# Redesigning a nanobody against an EF-Tu/EF1A C-terminal domain protein

The target is a translation elongation factor EFTu/EF1A C-terminal domain-containing protein from Allomuricauda.

Target sequence: MSIRIDFIAKVKFRTAKEGGRKSPAVEGYRPDLKFEFSESMFMAHQSWIEKDIVYPGDEIHARVTLASPHLLANKLAIGTGFTLNEGIYIVGYGQIEEIINPDLIKKV

Starting nanobody, numbered sequentially rather than by an antibody scheme: QVQLVESGGALVQPGGSLRLSCAASGFTESYILIRWYRQAPGKEREWVAGMLSVFGSSSYEDSVKGRFTISRDDARNTVYLQMNSLKPEDTAVYYCNVESEGSYWGQGTQVTVSS

Backbone model:
């Protein structure tokens, strides 16, 4: 079994006081992503490079798998920012550092 | 409540520059999505530039890349769009958009690029 990785991002989770999660997240965490260039939300699965459990306030690198990568074809670039969302709540932030799935790379 | 007021739109000749401002009030968070959109007559509103302020990331629509710069002045609670090397196709009403615990829009400011 292999899990397709679409991109790697630096991710910062908000603290509970800032309005983020009140409990840690584990592998398989699936917040919706909202990118700088779109009002739409995109479901994505995360795993993390440095550890298996992420606490509010942590800054960490995530392996991100998009549920529907075709919806973001040719739209992503290194440095693109996004929010992590649980419903209407912004629980964290991310910035793309490496794009693994070449179909996602924004064409000039 | 977050309120946004754009300003700085004007009539300018091709090759000119303008700086649009979006004055924000009621912000309670440091980490938000900030965007500029534009809408030309008879066209759908299109995304121009975006910024996630916590990382200082920014991204741009291809036609404005290298000419436009989105920025933020935390002390003035204001978002900017610096527009250089303006072209007639940049003519539009420009809107700022801020997302926090909701999506907020300004009223728009008219930019007209004409010789």
């Amino acid at each position: 079994m292999s899990i397709r990785i679409d991109f790697i991002a630096k991710v910062k989770f908000r603290t509970a006081k800032e309005g983020g999660r009140k409990s840690p997240a584990v592998e398989g965490y699936r917040p919706d992503l909202k990118f700088e260039f779109s009002e739409s939300m995109f479901m994505a699965h995360q795993s993390w490079i440095e550890k298996d459990i992420v606490y509010p306030g942590d800054e960490i690198h995530a392996r991100v798998t998009l549920a529907s990568p075709h919806l973001l074809a040719n739209k992503l670039a290194i440095g693109t920012g996004f929010t992590l969302n649980e419903g209407i709540y912004i629980v964290g932030y991310g910035q793309i550092e490496e794009i693994i799935n070449p179909d996602l790379i924004k064409k000039v | 409540q977050v309120q946004l007021v754009e300003s700085g739109g004007a009539l300018v000749q091709p090759g000119g520059s303008l700086r649009l401002s979006c004055a924000a009030s009621g912000f309670t968070e440091s980490y938000i999505l900030i965007r500029w959109y534009r809408q030309a007559p008879g066209k759908e509103r299109e995304w121009v530039a975006g910024m996630l302020s916590v990382f200082g990331s920014s991204s741009y629509e291809d036609s404005v890349k290298g000419r436009f710069t989105i920025s933020r002045d935390d002390a003035r609670n204001t978002v900017y769009l610096q527009m250089n090397s303006l072209k007639p196709e940049d003519t539009a009403v420009y809107y700022c958009n801020v997302e926090s615990e909701g999506s907020y829009w300004g009223q728009g400011t008219q930019v007209t690029v004409s010789s």

All structures and binding changes here are computed predictions, not laboratory measurements.

## CDR2 and the neighbouring loops

Problem 1. The binder's Leu52 packs against target Gly81, Phe82 and Tyr93 and hydrogen-bonds through its backbone to Glu36. Binder Glu101, in CDR3, has no stable contact. Would L52I with E101R leave binding unaffected?

Solution. No, predicted binding rises, and both mutations are kept. Ile52 retains leucine's contacts and adds packing on Glu36, while Arg101 reaches target Tyr89. Binder Ile32 also meets target Arg14, though binder Tyr60 loses its backbone bond to target Lys106. The added packing may explain the gain, but neither mutation can be credited alone.

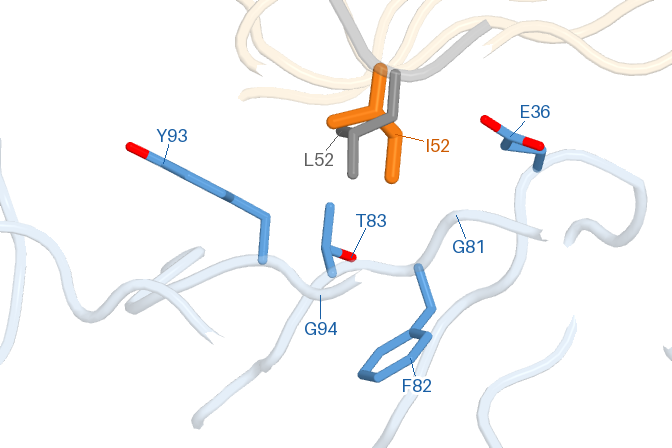
L52I beside target Glu36, Gly81, Phe82 and Tyr93, with the old side chain gray, the new one orange and the target's residues blue. Each close-up shows one of several predicted models, with close polar atoms joined by dashes; the discussion ignores those that don't recur across predictions.

Problem 2. Binder Phe55 lies on target Lys10, Tyr93, Gly94 and Gln95, and binder Ser57 hydrogen-bonds to target Glu36. What happens to binding in the F55E, S57E variant?

Solution. It is predicted to go down, so the pair is dropped. Glu55 only grazes Tyr93, and Glu57 only grazes Gln95. Glutamate probably cannot replace the ring's broad packing, and at 57 it brings negative charge near the acidic Glu36.

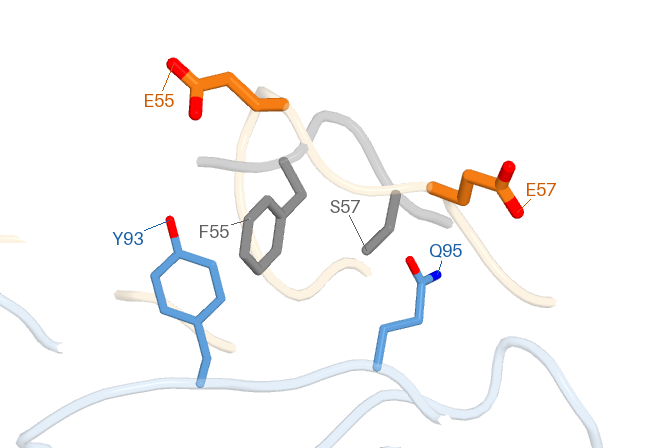
F55E and S57E near target Tyr93 and Gln95, with the old binder laid onto the new pose.

Problem 3. Binder Met51 just brushes target Glu36, while binder Glu99 packs and forms a salt bridge with target Lys34. Good or bad for binding: M51T with E99K?

Solution. Very bad, by prediction, and neither is kept. No reliable complex emerges. Turning an attraction to Lys34 into repulsion is the likeliest cause, though Thr51 may contribute.

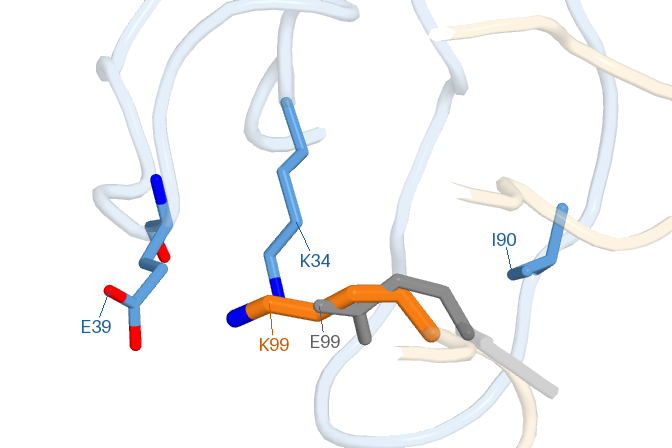
E99K near target Lys34, Glu39 and Ile90, with the variant laid onto the earlier design's pose.

Problem 4. In CDR1, binder Ile32 packs on target Arg14, Ile90 and Tyr93, and binder Leu33 on target Lys34, Glu36 and Thr83. After I32V and L33V, is binding more or less avid?

Solution. Far less avid, the prediction suggests, and the pair is rejected. The binder finds no convincing placement. At least one shortened side chain may leave a gap, but this step cannot say which.

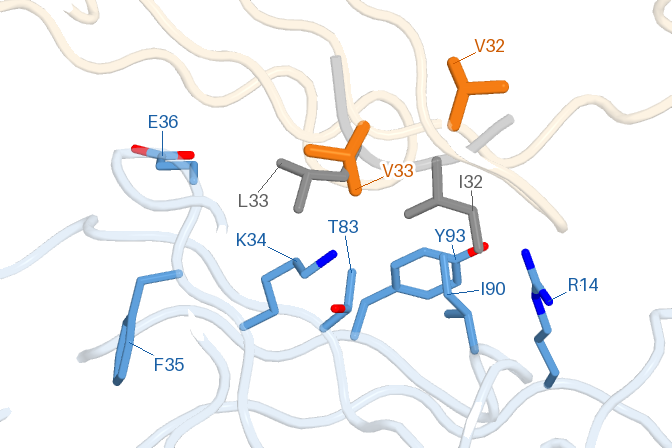
I32V and L33V among target Arg14, Lys34, Glu36, Thr83, Ile90 and Tyr93.

## Around the target's Glu36 and Tyr93

Problem 5. Binder Ser59, in CDR2, hydrogen-bonds to target Glu36. In your opinion, does S59R push affinity up or down?

Solution. Predicted affinity goes sharply down, so serine stays. Arginine looks like a natural partner for glutamate, yet no dependable pose results. The site probably suits a compact hydrogen-bond donor and cannot accommodate a long, charged one.

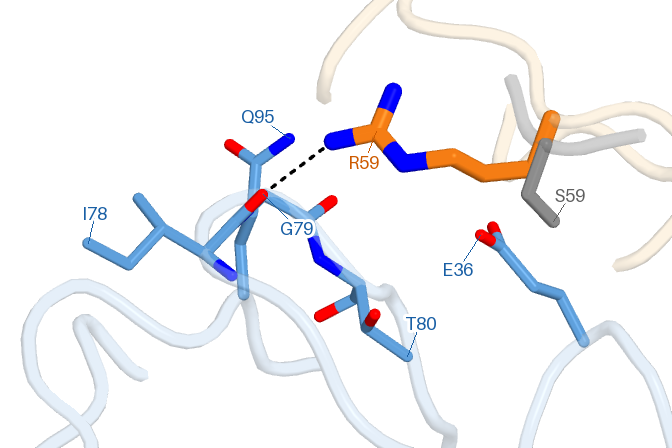
S59R beside target Glu36, Gly79 and Thr80.

Problem 6. Binder Ile52 packs on target Glu36, Gly81, Phe82 and Tyr93, with a backbone bond to Glu36. Binder Val54 rests on Tyr93. Would the I52D, V54P variant lose its grip?

Solution. Yes, the modelled grip loosens greatly, and the variant is discarded. It has no credible bound arrangement. Aspartate would put a polar group against an aromatic patch, and a like charge beside Glu36, while proline could reshape the loop.

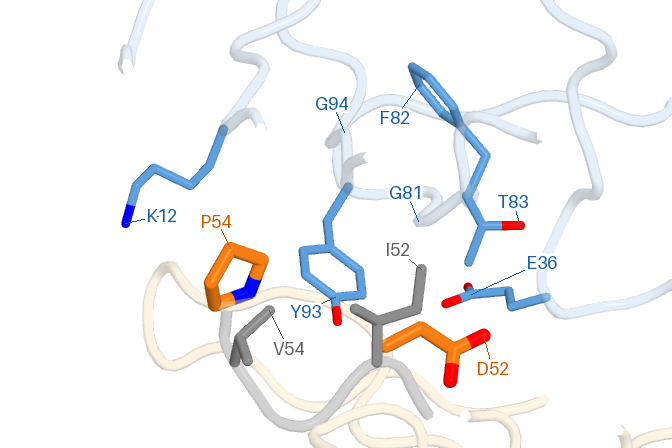
I52D and V54P near target Glu36, Gly81, Phe82 and Tyr93.

Problem 7. Binder Val54 still rests on target Tyr93. Is it true that V54P alone would make no difference to binding?

Solution. No, computed binding rises, and V54P joins the best design so far. Pro54 also packs on Tyr93, so the contacts do not explain the gain. Proline may hold the CDR2 turn in a suitable shape. This result points to I52D as the cause of the previous step's loss.

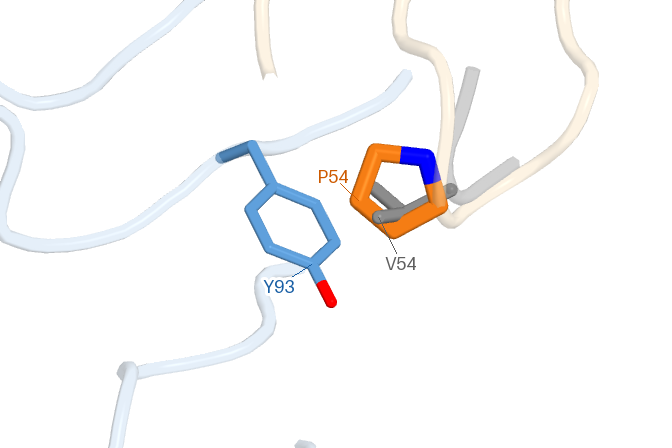
V54P against target Tyr93.

Problem 8. Binder Phe55 covers target Lys10, Lys12, Tyr93, Gly94 and Gln95, and binder Ser59 bonds to target Glu36. What becomes of binding with F55Y and S59P?

Solution. It is expected to fall steeply, and both are dropped. Tyr55 keeps most of the packing and adds a hydrogen bond to the Lys10 backbone. Pro59 touches target Gly79 but cannot donate a hydrogen bond, and binder Ile52 and Ser57 also lose their bonds to Glu36. That makes proline the stronger suspect, although it is not tested alone.

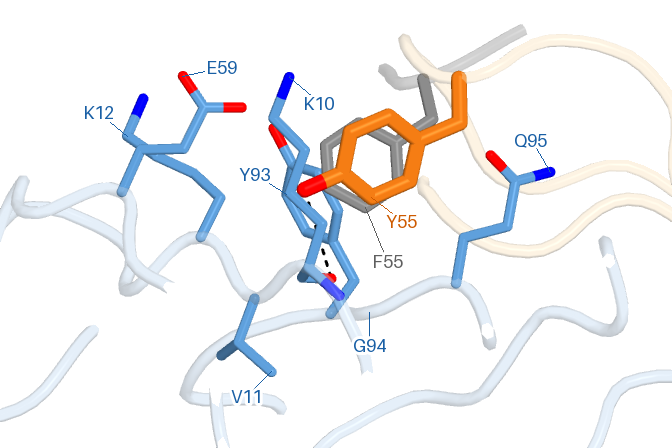
F55Y beside target Lys10, Lys12, Tyr93, Gly94 and Gln95.

Problem 9. Binder Ser59 still hydrogen-bonds to target Glu36. Is S59K good or bad for binding?

Solution. Very bad in the prediction, so it is not kept. As with arginine, no trustworthy complex forms. Complementary charge apparently cannot make up for a side chain too long for the site.

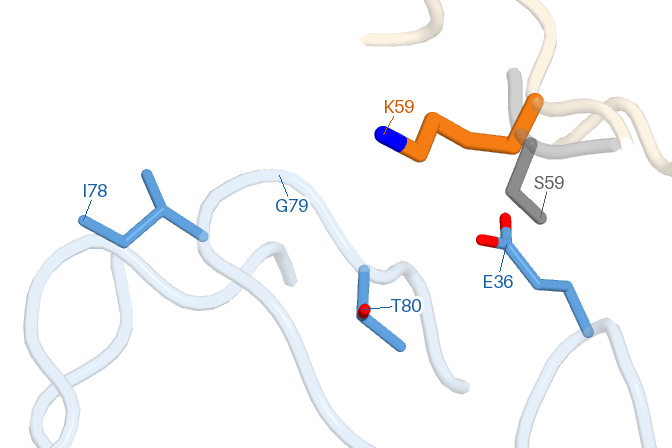
S59K beside target Glu36, Gly79 and Thr80.

Problem 10. Binder Ser57 bonds to target Glu36 and packs on Gln95. Binder Arg101 packs on and hydrogen-bonds to target Tyr89. After S57V and R101Y, does the binder hold on more or less avidly?

Solution. Much less avidly, as modelled, and both are rejected. Val57 still touches Gln95 but has no hydroxyl for Glu36. Tyr101 leaves Tyr89 and merely skims target Glu18, Gly19 and Ile88. Either loss could be responsible.

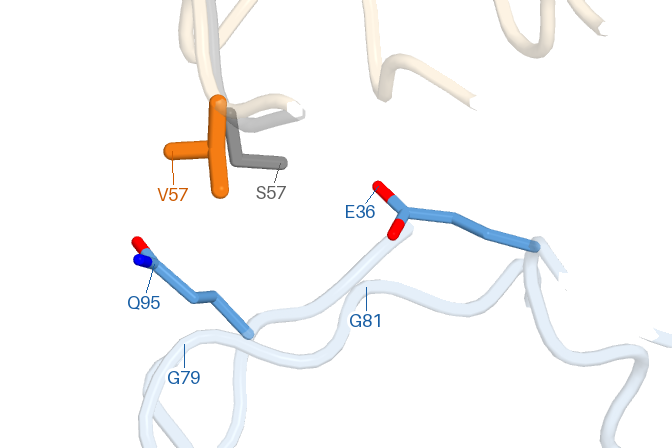
S57V near target Glu36 and Gln95.

Problem 11. Binder Ile32 packs on target Arg14, Thr83, Ile90 and Tyr93, and binder Ser59 bonds to target Glu36. Which way would you expect I32V with S59N to push affinity?

Solution. Up, by prediction, and both are carried forward. Val32 gives up only Thr83. Asn59 bonds to and packs on Glu36 and also bonds to the backbone of target Gly79, while binder Ser57 switches its hydrogen bond from Glu36 to Gln95. The short amide's bridging is a plausible benefit, though it is not isolated. Since Val32 is tolerated here, L33V becomes the likelier problem in step 4.

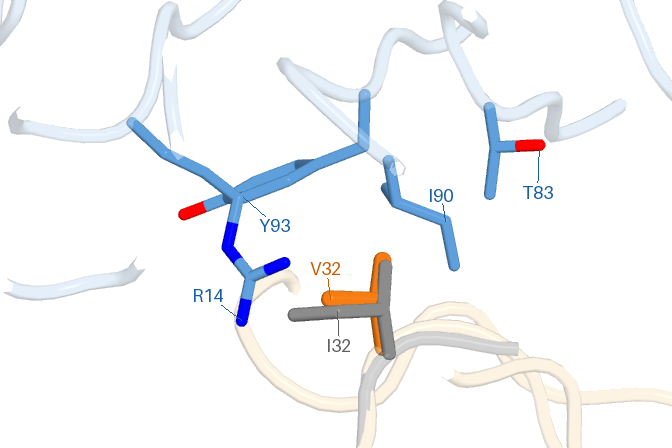
I32V among target Arg14, Thr83, Ile90 and Tyr93.

## In and around the binder's CDR1 and CDR2

Problem 12. Binder Ile34, in CDR1, makes no lasting contact with the target. Would the I34A variant lose grip?

Solution. Yes, its predicted grip loosens, so isoleucine stays. Ala34 makes no stable contact either, but binder Ser57 loses its bond to target Gln95. The effect is presumably indirect: this position usually faces a nanobody's core, where a cavity could unsettle the loops.

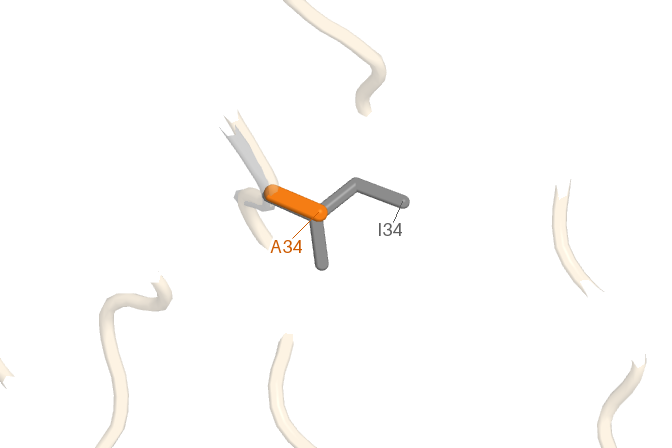
I34A, with no target residue close enough to be drawn.

Problem 13. Binder Met51 lightly touches target Glu36, and binder Ser57 bonds to target Gln95. Would binding be unaffected by M51Y with S57F?

Solution. No, computed binding drops heavily, and neither is kept. Tyr51 finds no steady partner, and Phe57 packs on Gln95 without a hydrogen bond. Binder Glu29, Val32 and Tyr37 lose touch with target Arg14, Tyr93 and Glu39, respectively. Such scattered losses suggest that the added bulk shifts the whole binder.

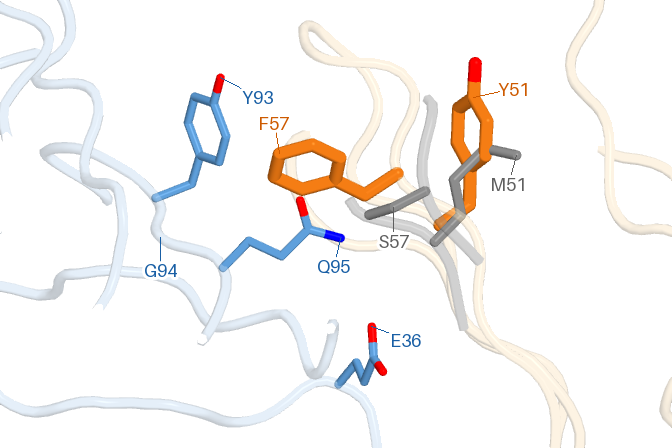
M51Y and S57F near target Glu36, Tyr93 and Gln95.

Problem 14. The backbone of binder Ser30 hydrogen-bonds to target Arg14. Binder Arg35 packs on target Glu36 and bonds to the backbone of Phe35, Glu36 and Ser38. What happens to binding with S30T and R35K?

Solution. It is predicted to go far down, and the pair is dropped. Thr30 only brushes Arg14. Lys35 still packs on Glu36, but of the backbone bonds only that to Ser38 survives, and binder Ile52 stops packing on Glu36. Lysine keeps the charge but probably cannot match arginine's spread of donors. Thr30 may share the blame.

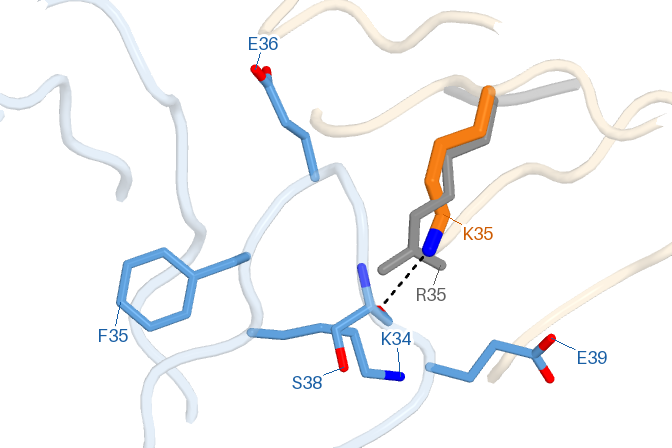
R35K beside target Phe35, Glu36 and Ser38.

## CDR3 and CDR2

Problem 15. Binder Ser57 bonds to target Gln95, and binder Ser100 lies just within reach of target Ile90. Good or bad for binding: S57N with S100H?

Solution. Very bad, according to the prediction, so both serines stay. Asn57 bonds to and packs on Gln95, while His100 has no stable contact. Binder Tyr31 gains contacts with target Arg14 and Glu18, but binder Val32 leaves target Ile90 and Tyr93, and binder Ile52 no longer packs on Glu36. One or both larger residues may displace this central packing.

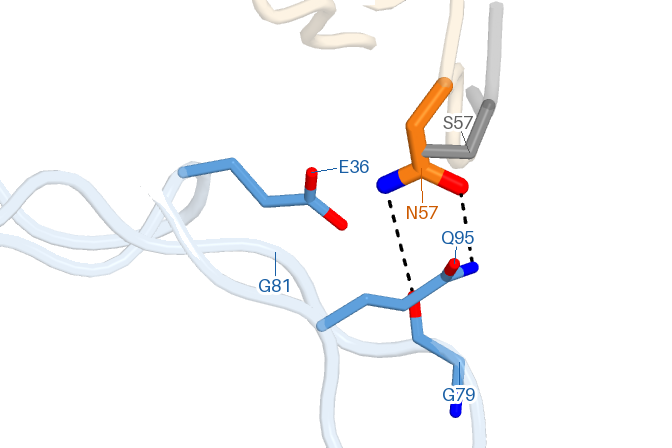
S57N near target Glu36 and Gln95.

Problem 16. Binder Glu99 packs on target Lys34 and forms a salt bridge with it. After E99R, is binding more or less avid?

Solution. Far less avid, by prediction, and glutamate stays. No well-defined complex remains. Arginine removes the salt bridge and likely repels Lys34, which supports the same reading of E99K in step 3.

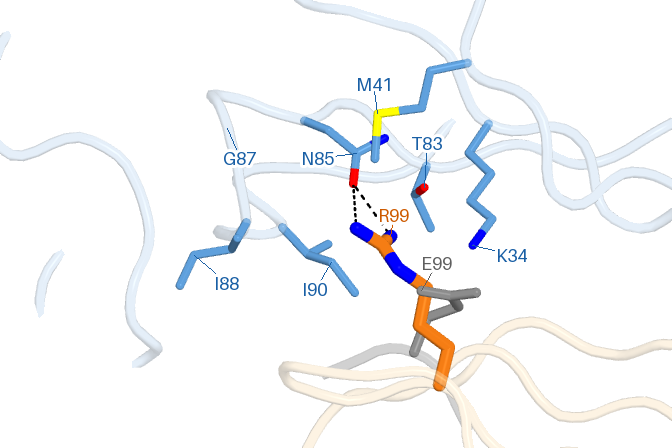
E99R near target Lys34, Thr83 and Ile90.

Problem 17. Binder Ser53, in CDR2, has no persistent target contact. Do you think S53V pushes affinity up or down?

Solution. Predicted affinity goes up, and S53V enters the best design so far. Val53 has no persistent contact either, so the contacts offer no explanation. Valine might steady the loop that presents binder Ile52, Pro54 and Phe55.

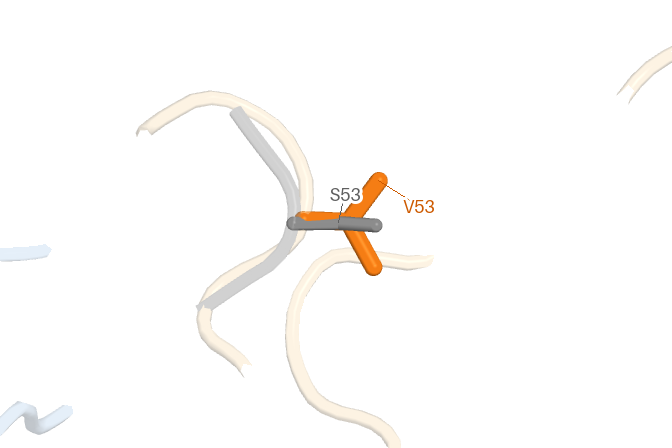
S53V, with no target residue near enough to be drawn.

Problem 18. Binder Ile52 packs on target Glu36, Gly81, Phe82 and Tyr93. If the I52N variant were made, would it lose grip?

Solution. Yes, the modelled grip loosens drastically, so isoleucine stays. No reliable pose is found. Asparagine is neutral, so charge is probably not the whole story for I52D: this patch seems to need a nonpolar side chain.

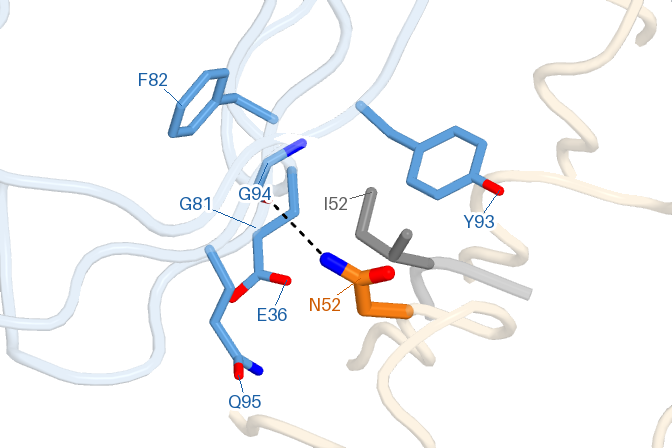
I52N near target Glu36, Gly81, Phe82 and Tyr93.

## The interface as a whole

The best design overall comes from step 17 and carries I32V, L52I, S53V, V54P, S59N and E101R. It is predicted to bind far better than the starting nanobody, with a confidently modelled interface.

Final sequence: QVQLVESGGALVQPGGSLRLSCAASGFTESYVLIRWYRQAPGKEREWVAGMIVPFGSSNYEDSVKGRFTISRDDARNTVYLQMNSLKPEDTAVYYCNVESRGSYWGQGTQVTVSS

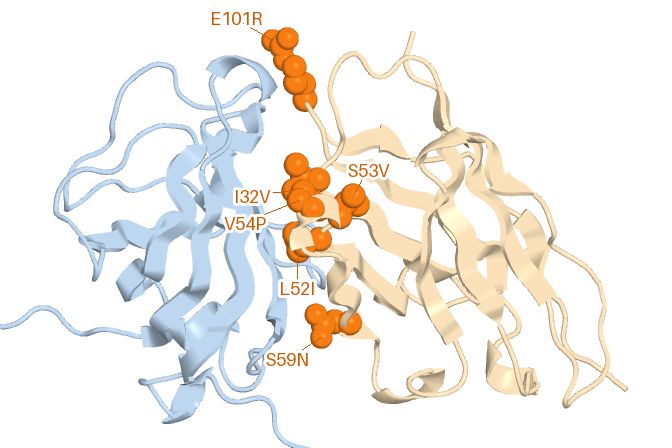
The final complex, with the target pale blue, the binder pale orange and the side chains that differ from the start as orange spheres.

The predictions favor nonpolar packing around target Tyr93 and Phe82, using binder Val32, Ile52, Pro54 and an aromatic ring at 55, with Leu33 retained against target Thr83. Valine at binder position 53 seems to help indirectly, as does keeping Ile34.

Around target Glu36, they favor well-placed hydrogen-bond donors: binder Arg35 and Trp47 for the target backbone, and a short polar residue such as asparagine at 59. Binder Ser57 suits target Gln95, though its replacements are all tested alongside other mutations. Binder Glu99 supplies the acid that target Lys34 appears to need. Arg101 engages target Tyr89, while framework Arg45 and Asp62 pair with target Glu39 and Lys106.

The predictions argue most clearly against polar residues at binder position 52, positive charge at 99, long basic side chains at 59 and alanine at 34. Paired mutations also counsel caution with proline at 59, glutamate at 55, lysine at 35, a shorter residue at 33 and added bulk at 51, 57 or 100.